A phenylalanine on a helix of the target, an ArsR family-like transcriptional regulator from Betaproteobacteria, stands out among the small alanines around it. The starting design, an 82-residue minibinder, is modelled with its first two helices lying on this ring and the largely nonpolar surface nearby. All structures and binding effects described here come from computation, not from measurement.

Target sequence: MAKRASAASATESDEVFELAAEVFRVMAAPMRLKIISSLCQGEKNVSQLLEEIDTTQPNMSQHLNTLYQAGVLGRRREGVQIYYRIINDRVVTLCRAVCTQIAIEADSR

Starting binder sequence: SKNKKEEESKRLAKLLRALFNFGLELIRELKASGKENAEKEMAELVKEAIENFKEFVKEFPSEEFEELFAEFEERLERILNS

Backbone model:
Amino acid sequence: MAKRASAASATESDEVFELAAEVFRVMAAPMRLKIISSLCQGEKNVSQLLEEIDTTQPNMSQHLNTLYQAGVLGRRREGVQIYYRIINDRVVTLCRAVCTQIAIEADSR
Amino acid sequence: SKNKKEEESKRLAKLLRALFNFGLELIRELKASGKENAEKEMAELVKEAIENFKEFVKEFPSEEFEELFAEFEERLERILNS
């Protein structure tokens, strides 16, 4: 039974580049970079983020949704609170693989 | 206080360097893969990001940011002209 492996492989390659570019685009905004920096400490809900970052709740929610839709953040519900955390191991791994390859090559000199 | 602003400036500079390194490496990958349209689009994203962050960091006066932006602007041009 033949599969469309070649078409799937090409789609996966293009998808990886598109995902990486989208990750860069959403991280390359000052407010979103501050949110990412805060979440490196662990998951937080909107109220906790607003305590650290000076912005309005609607603006924070818009940025969080942008990061969530881009696959940078995940979220979970706990009661009435929604907690965000940095996720998408494949996106993180791809970003780290690019940056780590440079660091590994520099270190192995 | 000044020490607090200096620490925020150093964290921001580290994050910006990581971000711009990621952008430049993605451009190199796109160039090596022959994806010329995506390469040009990514280069514009990096240029826009540099300009946006220049405005953002004005409240953190530091020669470190001027040197960082100049470094990455030069590295970007070098990649695009290679």
């Amino acid at each position: 039974m033949a599969k469309r492996a070649s078409a799937a492989s090409a789609t996966e390659s293009d998808e990886v580049f598109e995902l990486a570019a989208e990750v860069f685009r959403v991280m390359a905004a000052p407010m979103r970079l501050k949110i990412i920096s805060s979440l490196c400490q662990g998951e937080k809900n909107v109220s906790q983020l607003l305590e650290e970052i000076d912005t309005t709740q609607p603006n924070m929610s818009q940025h969080l949704n942008t990061l969530y839709q881009a696959g940078v953040l995940g979220r979970r519900r706990e009661g009435v609170q929604i907690y965000y955390r940095i996720i998408n191991d494949r996106v993180v791994t791809l970003c780290r693989a690019v940056c780590t390859q440079i660091a590994i090559e520099a270190d192995s000199r | 206080s000044k020490n607090k602003k200096e620490e925020e400036s150093k964290r921001l500079a580290k994050l910006l360097r990581a971000l711009f390194n990621f952008g430049l490496e993605l451009i190199r990958e796109l160039k090596a893969s022959g994806k010329e349209n995506a390469e040009k689009e990514m280069a514009e994203l990096v240029k826009e990001a540099i300009e946006n962050f220049k405005e953002f960091v004005k409240e953190f006066p530091s020669e470190e940011f001027e040197e960082l932006f100049a470094e990455f602007e030069e590295r970007l041009e070098r990649i695009l002209n290679s």

## Round 1: Phe22Asp/Phe53Leu

Predicted binding of the target deteriorates after Phe22Asp/Phe53Leu. At the start, binder Phe22 in helix 1 rests on target Ala20 and Phe24, the prominent ring, while binder Phe53 in helix 2 covers target Ala28, Ala29, Pro30 and Leu33. The variant docks differently, with Asp22 forming a salt bridge to target Arg90 and Leu53 meeting target Met27. Losing aromatic cover on a nonpolar surface is a plausible cost, though the changes cannot be separated. The starting design remains the running best.

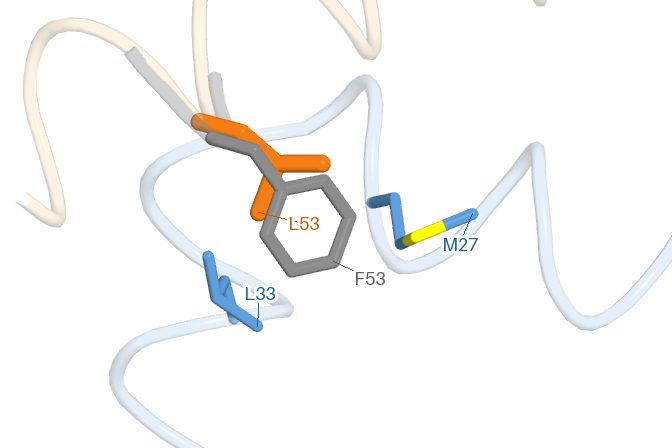
Phe53Leu near target Met27 and Leu33, with the old binder laid onto the new pose, the old side chain gray, the new one orange and target residues blue. Throughout, dashed lines are the polar contacts of just the one model drawn; a bond that most other predictions lack is treated as absent in the text.

## Round 2: Ala49Leu

With Ala49Leu, the binder is predicted to bind the target much less readily. Binder Ala49, in helix 2, sits against target Phe24, and the leucine variant has no reliable placement on the target. There is probably too little room beside the ring for a larger, branched side chain, and Ala49 stays.

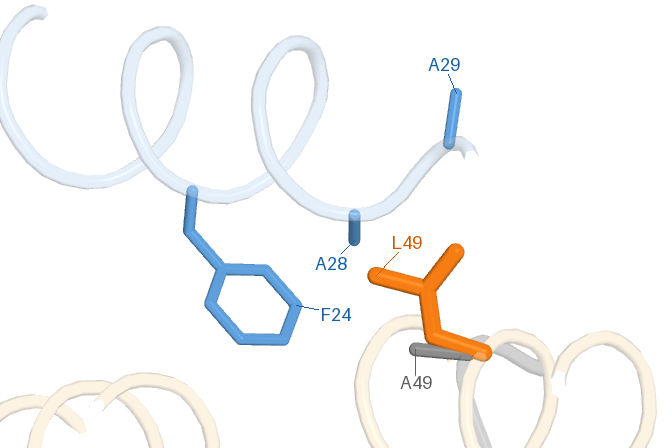
Ala49Leu, laid onto the earlier design's pose, with target Phe24, Ala28 and Ala29.

## Round 3: Arg11Phe

For Arg11Phe, computed binding to the target is much higher. Binder Arg11, in helix 1, has no steady partner, whereas phenylalanine nestles among target Ser37, Cys40, Val98, Cys99 and Ile102. This mostly nonpolar patch likely suits a ring better than a charged group that is costly to bury. Binder Leu12 also gains contact with target Leu33, and binder Lys14 with target Val98 and Ile102. The change is carried forward.

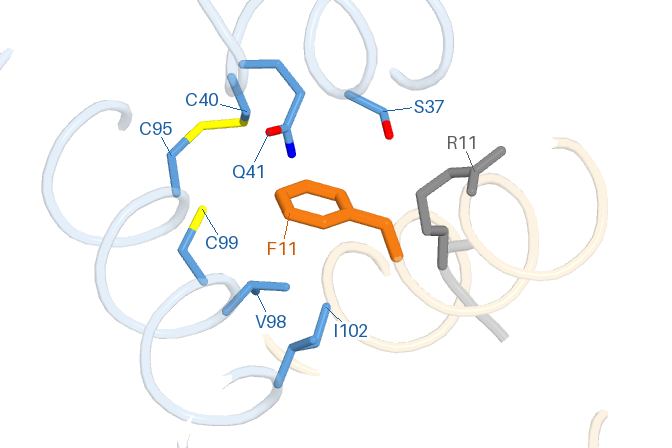
Arg11Phe, with the old binder laid onto the new pose, among target Ser37, Cys40, Val98, Cys99 and Ile102.

## Round 4: Leu16Trp

Modelled binding deteriorates after Leu16Trp. Binder Leu16, in helix 1, touches target Leu33, and tryptophan extends to target Ala28 and Pro30 as well. Meanwhile, binder Phe53 loses target Ala28, Ala29 and Leu33. The indole seems to compete with a neighbour for surface already covered, and the change is dropped.

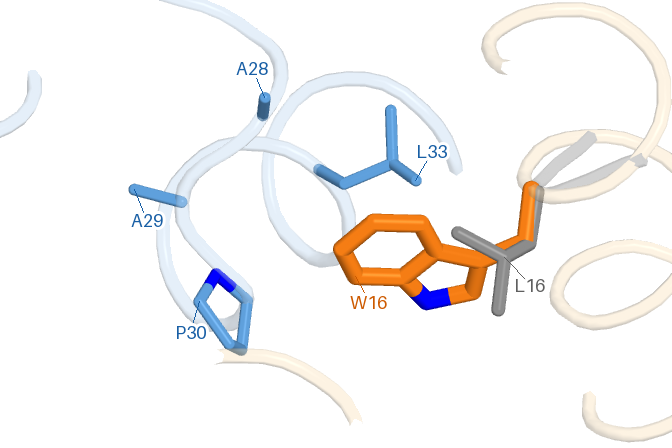
Leu16Trp beside target Ala28, Ala29, Pro30 and Leu33.

## Round 5: Glu29Phe/Phe56Val

Carrying Glu29Phe/Phe56Val, the binder is expected to bind far less readily. In the running best, Glu29 in helix 1 lies against target Phe17, and Phe56 in helix 2 against target Pro30 and Lys34. The variant's position is too uncertain for contacts to explain the result, and neither change is kept.

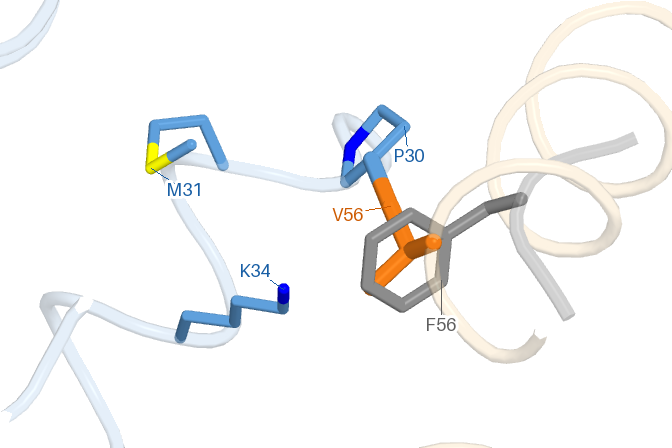
Phe56Val with target Pro30, Met31 and Lys34.

## Round 6: Phe11Ala/Ala49Leu

For Phe11Ala/Ala49Leu, predicted binding is much lower, and no dependable complex emerges. Alanine removes the ring that fills the patch around target Cys40 and Val98, while leucine probably crowds target Phe24. Ala49Leu has a large cost by itself in round 2, so the share of Phe11Ala is unknown. Both are discarded.

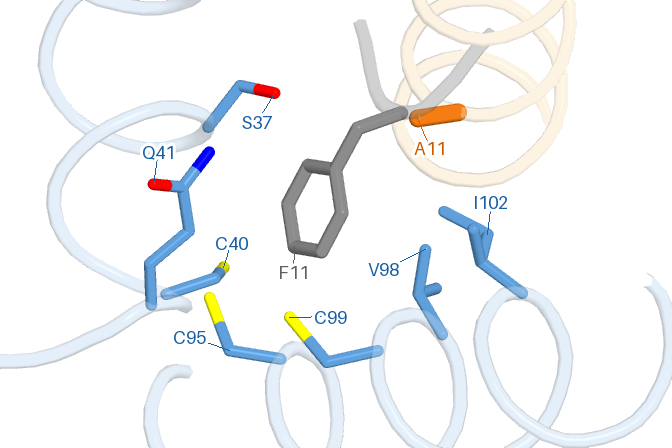
Phe11Ala facing target Ser37, Cys40, Val98, Cys99 and Ile102.

## Round 7: Phe53Trp

Computed binding improves after Phe53Trp. Binder Phe53 makes only nonpolar contact with target Ala28, Ala29, Pro30 and Leu33. Tryptophan stays against Pro30 and Leu33 and adds a hydrogen bond to the backbone of Ala28. Its indole NH, a donor that phenylalanine lacks, may explain the gain. Binder Leu15 also reaches target Leu94, and binder Phe20 meets target Phe24. Trp53 joins Phe11 in the running best.

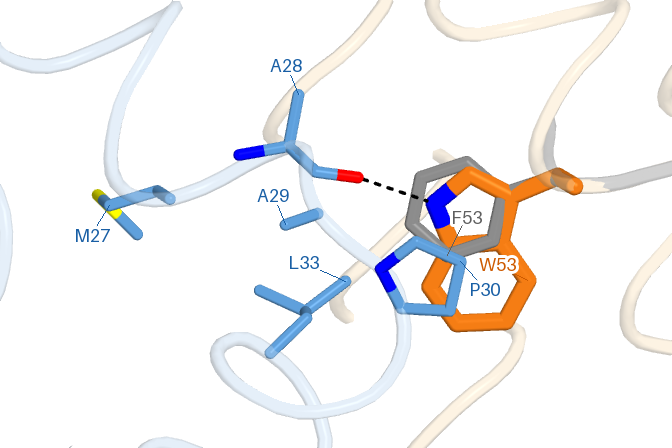
Phe53Trp with target Met27, Ala28, Ala29, Pro30 and Leu33.

## Round 8: Trp53Gln/Phe56Leu

With Trp53Gln/Phe56Leu, the binder is predicted to bind less readily. Gln53 keeps the hydrogen bond to target Ala28 but gives up target Leu33, and Leu56 loses target Lys34, although both still touch target Pro30. Binder Glu59 gains a salt bridge to target Lys34, while binder Leu15 parts from target Leu94. The polar contacts apparently do not make up for the reduced packing, and the running best stands.

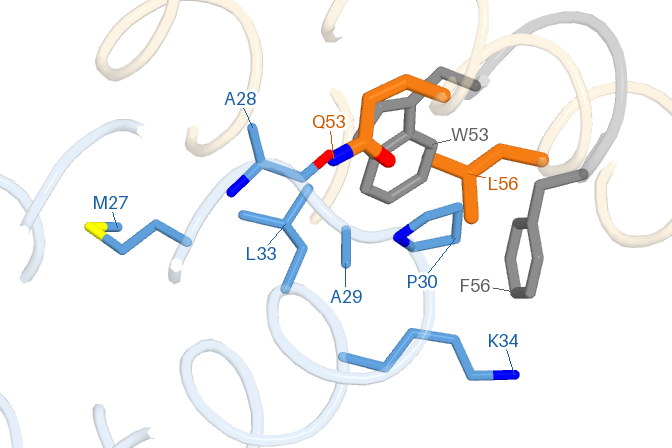
Trp53Gln/Phe56Leu around target Ala28, Pro30, Leu33 and Lys34.

## Round 9: Phe22Trp/Leu30Ala

For Phe22Trp/Leu30Ala, both in helix 1, modelled binding is higher. Binder Phe22 by now touches target Ala20, Phe24 and Arg90, and tryptophan adds target Val23 and Leu94. Binder Ala30 meets target Phe17, as the leucine does. Elsewhere, binder Lys35 settles against target Asp14, and binder Phe20 leaves target Phe24. The broader ring could account for the gain, but neither change is tested alone. Both are carried forward.

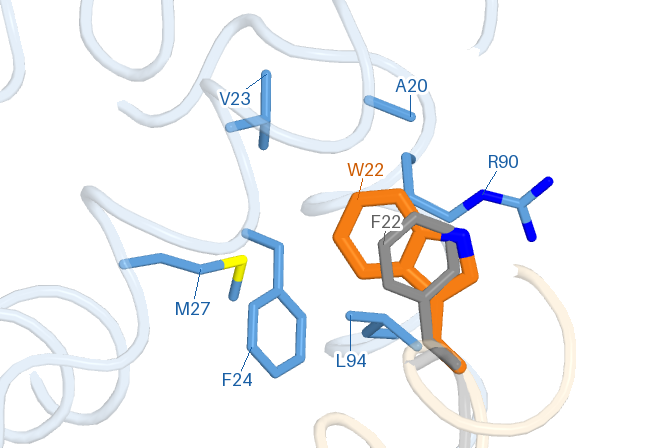
Phe22Trp among target Ala20, Val23, Phe24, Met27, Arg90 and Leu94.

## Round 10: Lys35Phe/Met42Gln

Predicted binding deteriorates sharply after Lys35Phe/Met42Gln. In the binder's loop, Lys35 forms a salt bridge with target Asp14 and touches Phe17. Phenylalanine spreads onto target Ala10 and Ser13 too, but cannot pair with the charge. In helix 2, Gln42 only grazes target Ala21 and Phe24, where methionine fits closely. The binder shifts, and despite new contacts, including a salt bridge from its Glu48 to target Arg32, its Phe11 loses target Ser37 and Cys40. Either change could be responsible, and neither is kept.

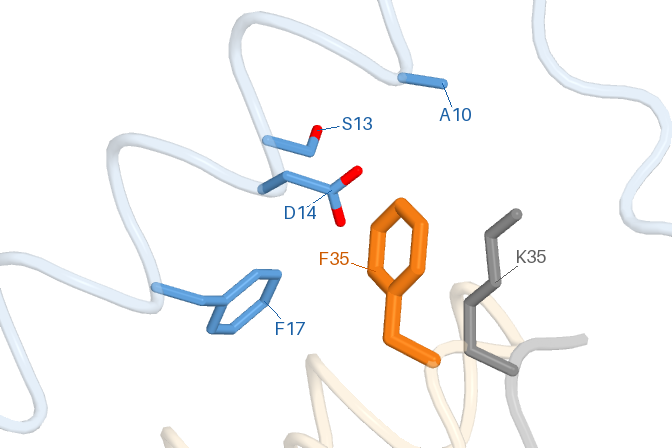
Lys35Phe beside target Ala10, Ser13, Asp14 and Phe17.

## Round 11: Val46Trp

With Val46Trp, the binder is expected to bind much less readily. Binder Val46, in helix 2, lies directly against target Phe24, and the variant cannot be placed with any certainty. As at binder position 49, added bulk probably leaves no room for the target's ring. Val46 stays.

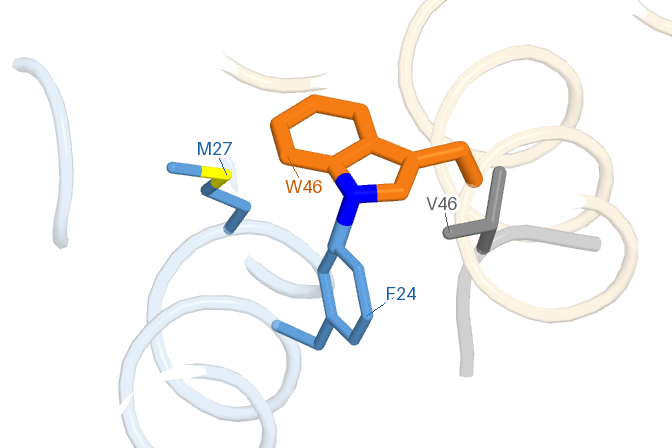
Val46Trp with target Phe24 and Met27.

## Round 12: Gly23Leu

For Gly23Leu, computed binding is lower. Binder Gly23, in helix 1, scarcely reaches target Phe24. Leucine makes full contact with it, as does binder Phe20, and binder Met42 gains target Phe17. However, binder Trp22, Leu26 and Lys35 lose their packing against target Phe24, Ala20 and Asp14, respectively. Filling the gap appears to disturb the surrounding fit, and the glycine is retained.

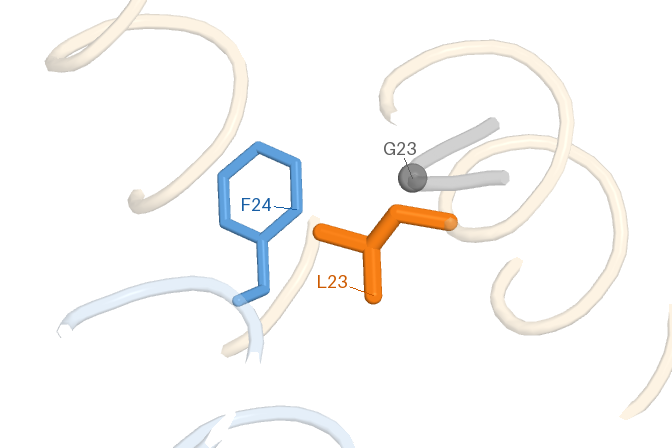
Gly23Leu next to target Phe24.

## Round 13: Ala38Ser

Modelled binding remains comparable after Ala38Ser. Either side chain at this helix 2 position touches target Phe17, and the hydroxyl finds no new partner, which suggests that both small residues fit. The running best keeps alanine.

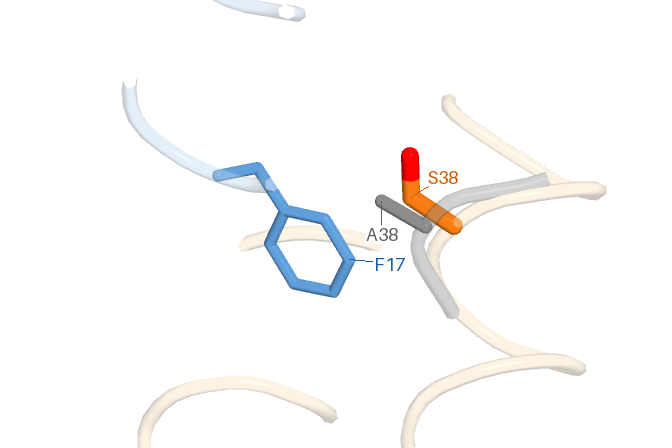
Ala38Ser next to target Phe17.

## Round 14: Met42Asp/Trp53Leu

Carrying Met42Asp/Trp53Leu, the binder is predicted to bind far less readily, and its docking becomes uncertain. Aspartate puts a charge where Met42 covers target Ala21 and Phe24, and a leucine side chain cannot make Trp53's hydrogen bond to target Ala28. Both are plausible costs, and the pair is dropped.

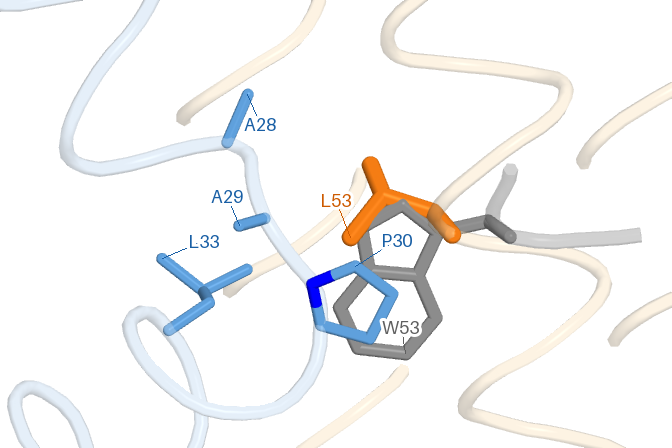
Trp53Leu, laid onto the earlier design's pose, with target Ala28, Ala29, Pro30 and Leu33.

## Round 15: Ala49Gly

For Ala49Gly, expected binding is steady. Glycine gives up alanine's contact with target Phe24 and makes no lasting one of its own. Taken with Ala49Leu, this suggests that staying small matters more here than touching the ring. Ala49 remains in the running best.

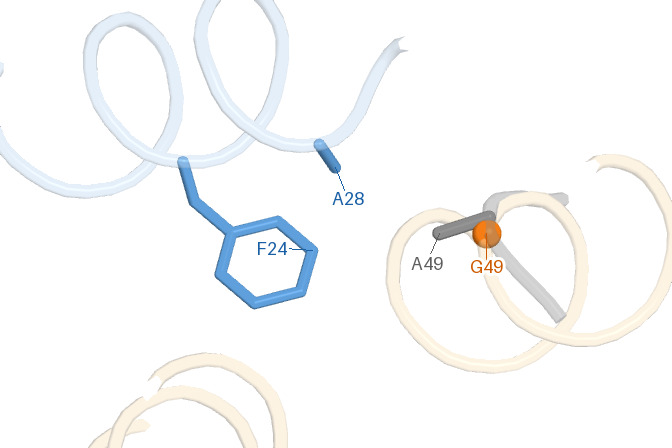
Ala49Gly near target Phe24 and Ala28.

## Round 16: Phe56Glu

Predicted binding remains comparable after Phe56Glu. Like phenylalanine, glutamate lies against target Pro30 and Lys34, and it adds a salt bridge to the lysine. Binder Asn52 gains target Pro30, and binder Trp53 gains target Lys34. These additions may roughly offset the lost ring, and the change is not adopted.

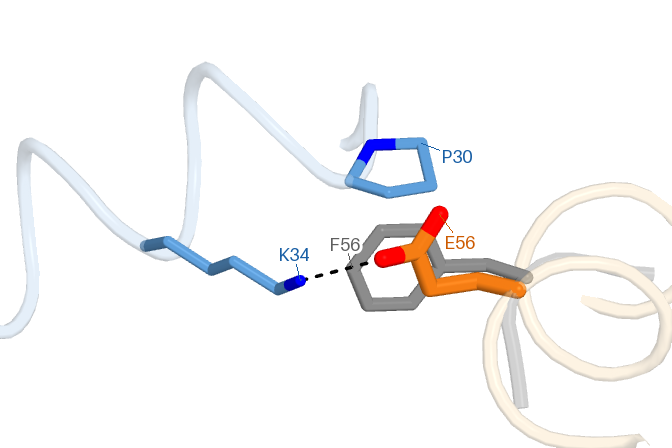
Phe56Glu with target Pro30 and Lys34.

## Round 17: Phe11Arg

With Phe11Arg, a return to the starting residue, the binder is computed to bind much less readily. Arginine holds none of the ring's contacts with target Ser37, Cys40, Val98, Cys99 and Ile102, and binder Lys35 loses its packing against target Asp14. The later changes apparently cannot compensate for leaving this patch empty, and Phe11 stays.

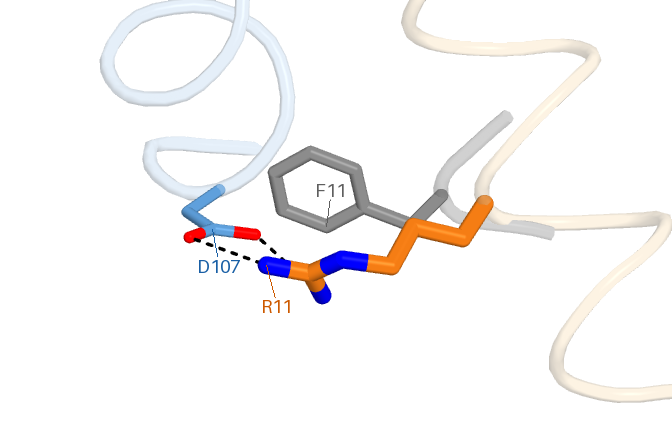
Phe11Arg, with the old binder laid onto the new pose and target Asp107 drawn.

## What the predictions favor

The best design overall comes from round 9. It carries Arg11Phe/Phe22Trp/Leu30Ala/Phe53Trp and is predicted to bind far better than the start, with a confidently modelled interface.

Final binder sequence: SKNKKEEESKFLAKLLRALFNWGLELIREAKASGKENAEKEMAELVKEAIENWKEFVKEFPSEEFEELFAEFEERLERILNS

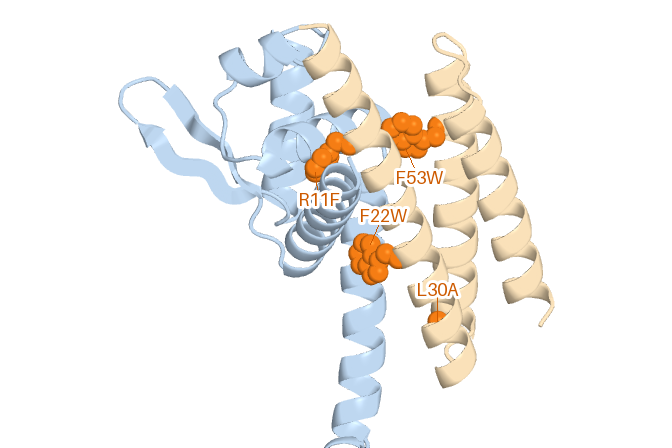
The whole final complex, with the target pale blue, the binder pale orange and the side chains that differ from the start as orange spheres.

The predictions favor aromatic side chains where the target offers open nonpolar surface. The clearest case is binder Phe11, in the patch around target Cys40, Val98 and Ile102, followed by binder Trp53, which combines packing with a hydrogen bond to the backbone of target Ala28. Binder Trp22 and Ala30 are favored as a pair. Binder Leu15, Leu19, Met42 and Leu45 supply further nonpolar contact, and binder Lys35 pairs with target Asp14, though none of these is tested alone. Binder position 38 accepts alanine or serine, and position 56 phenylalanine or glutamate.

Around target Phe24, the models favor leaving room, with glycine at binder position 23, valine at 46 and alanine or glycine at 49. They argue against enlarging those side chains, against a tryptophan at 16 that competes with position 53, and against arginine at 11.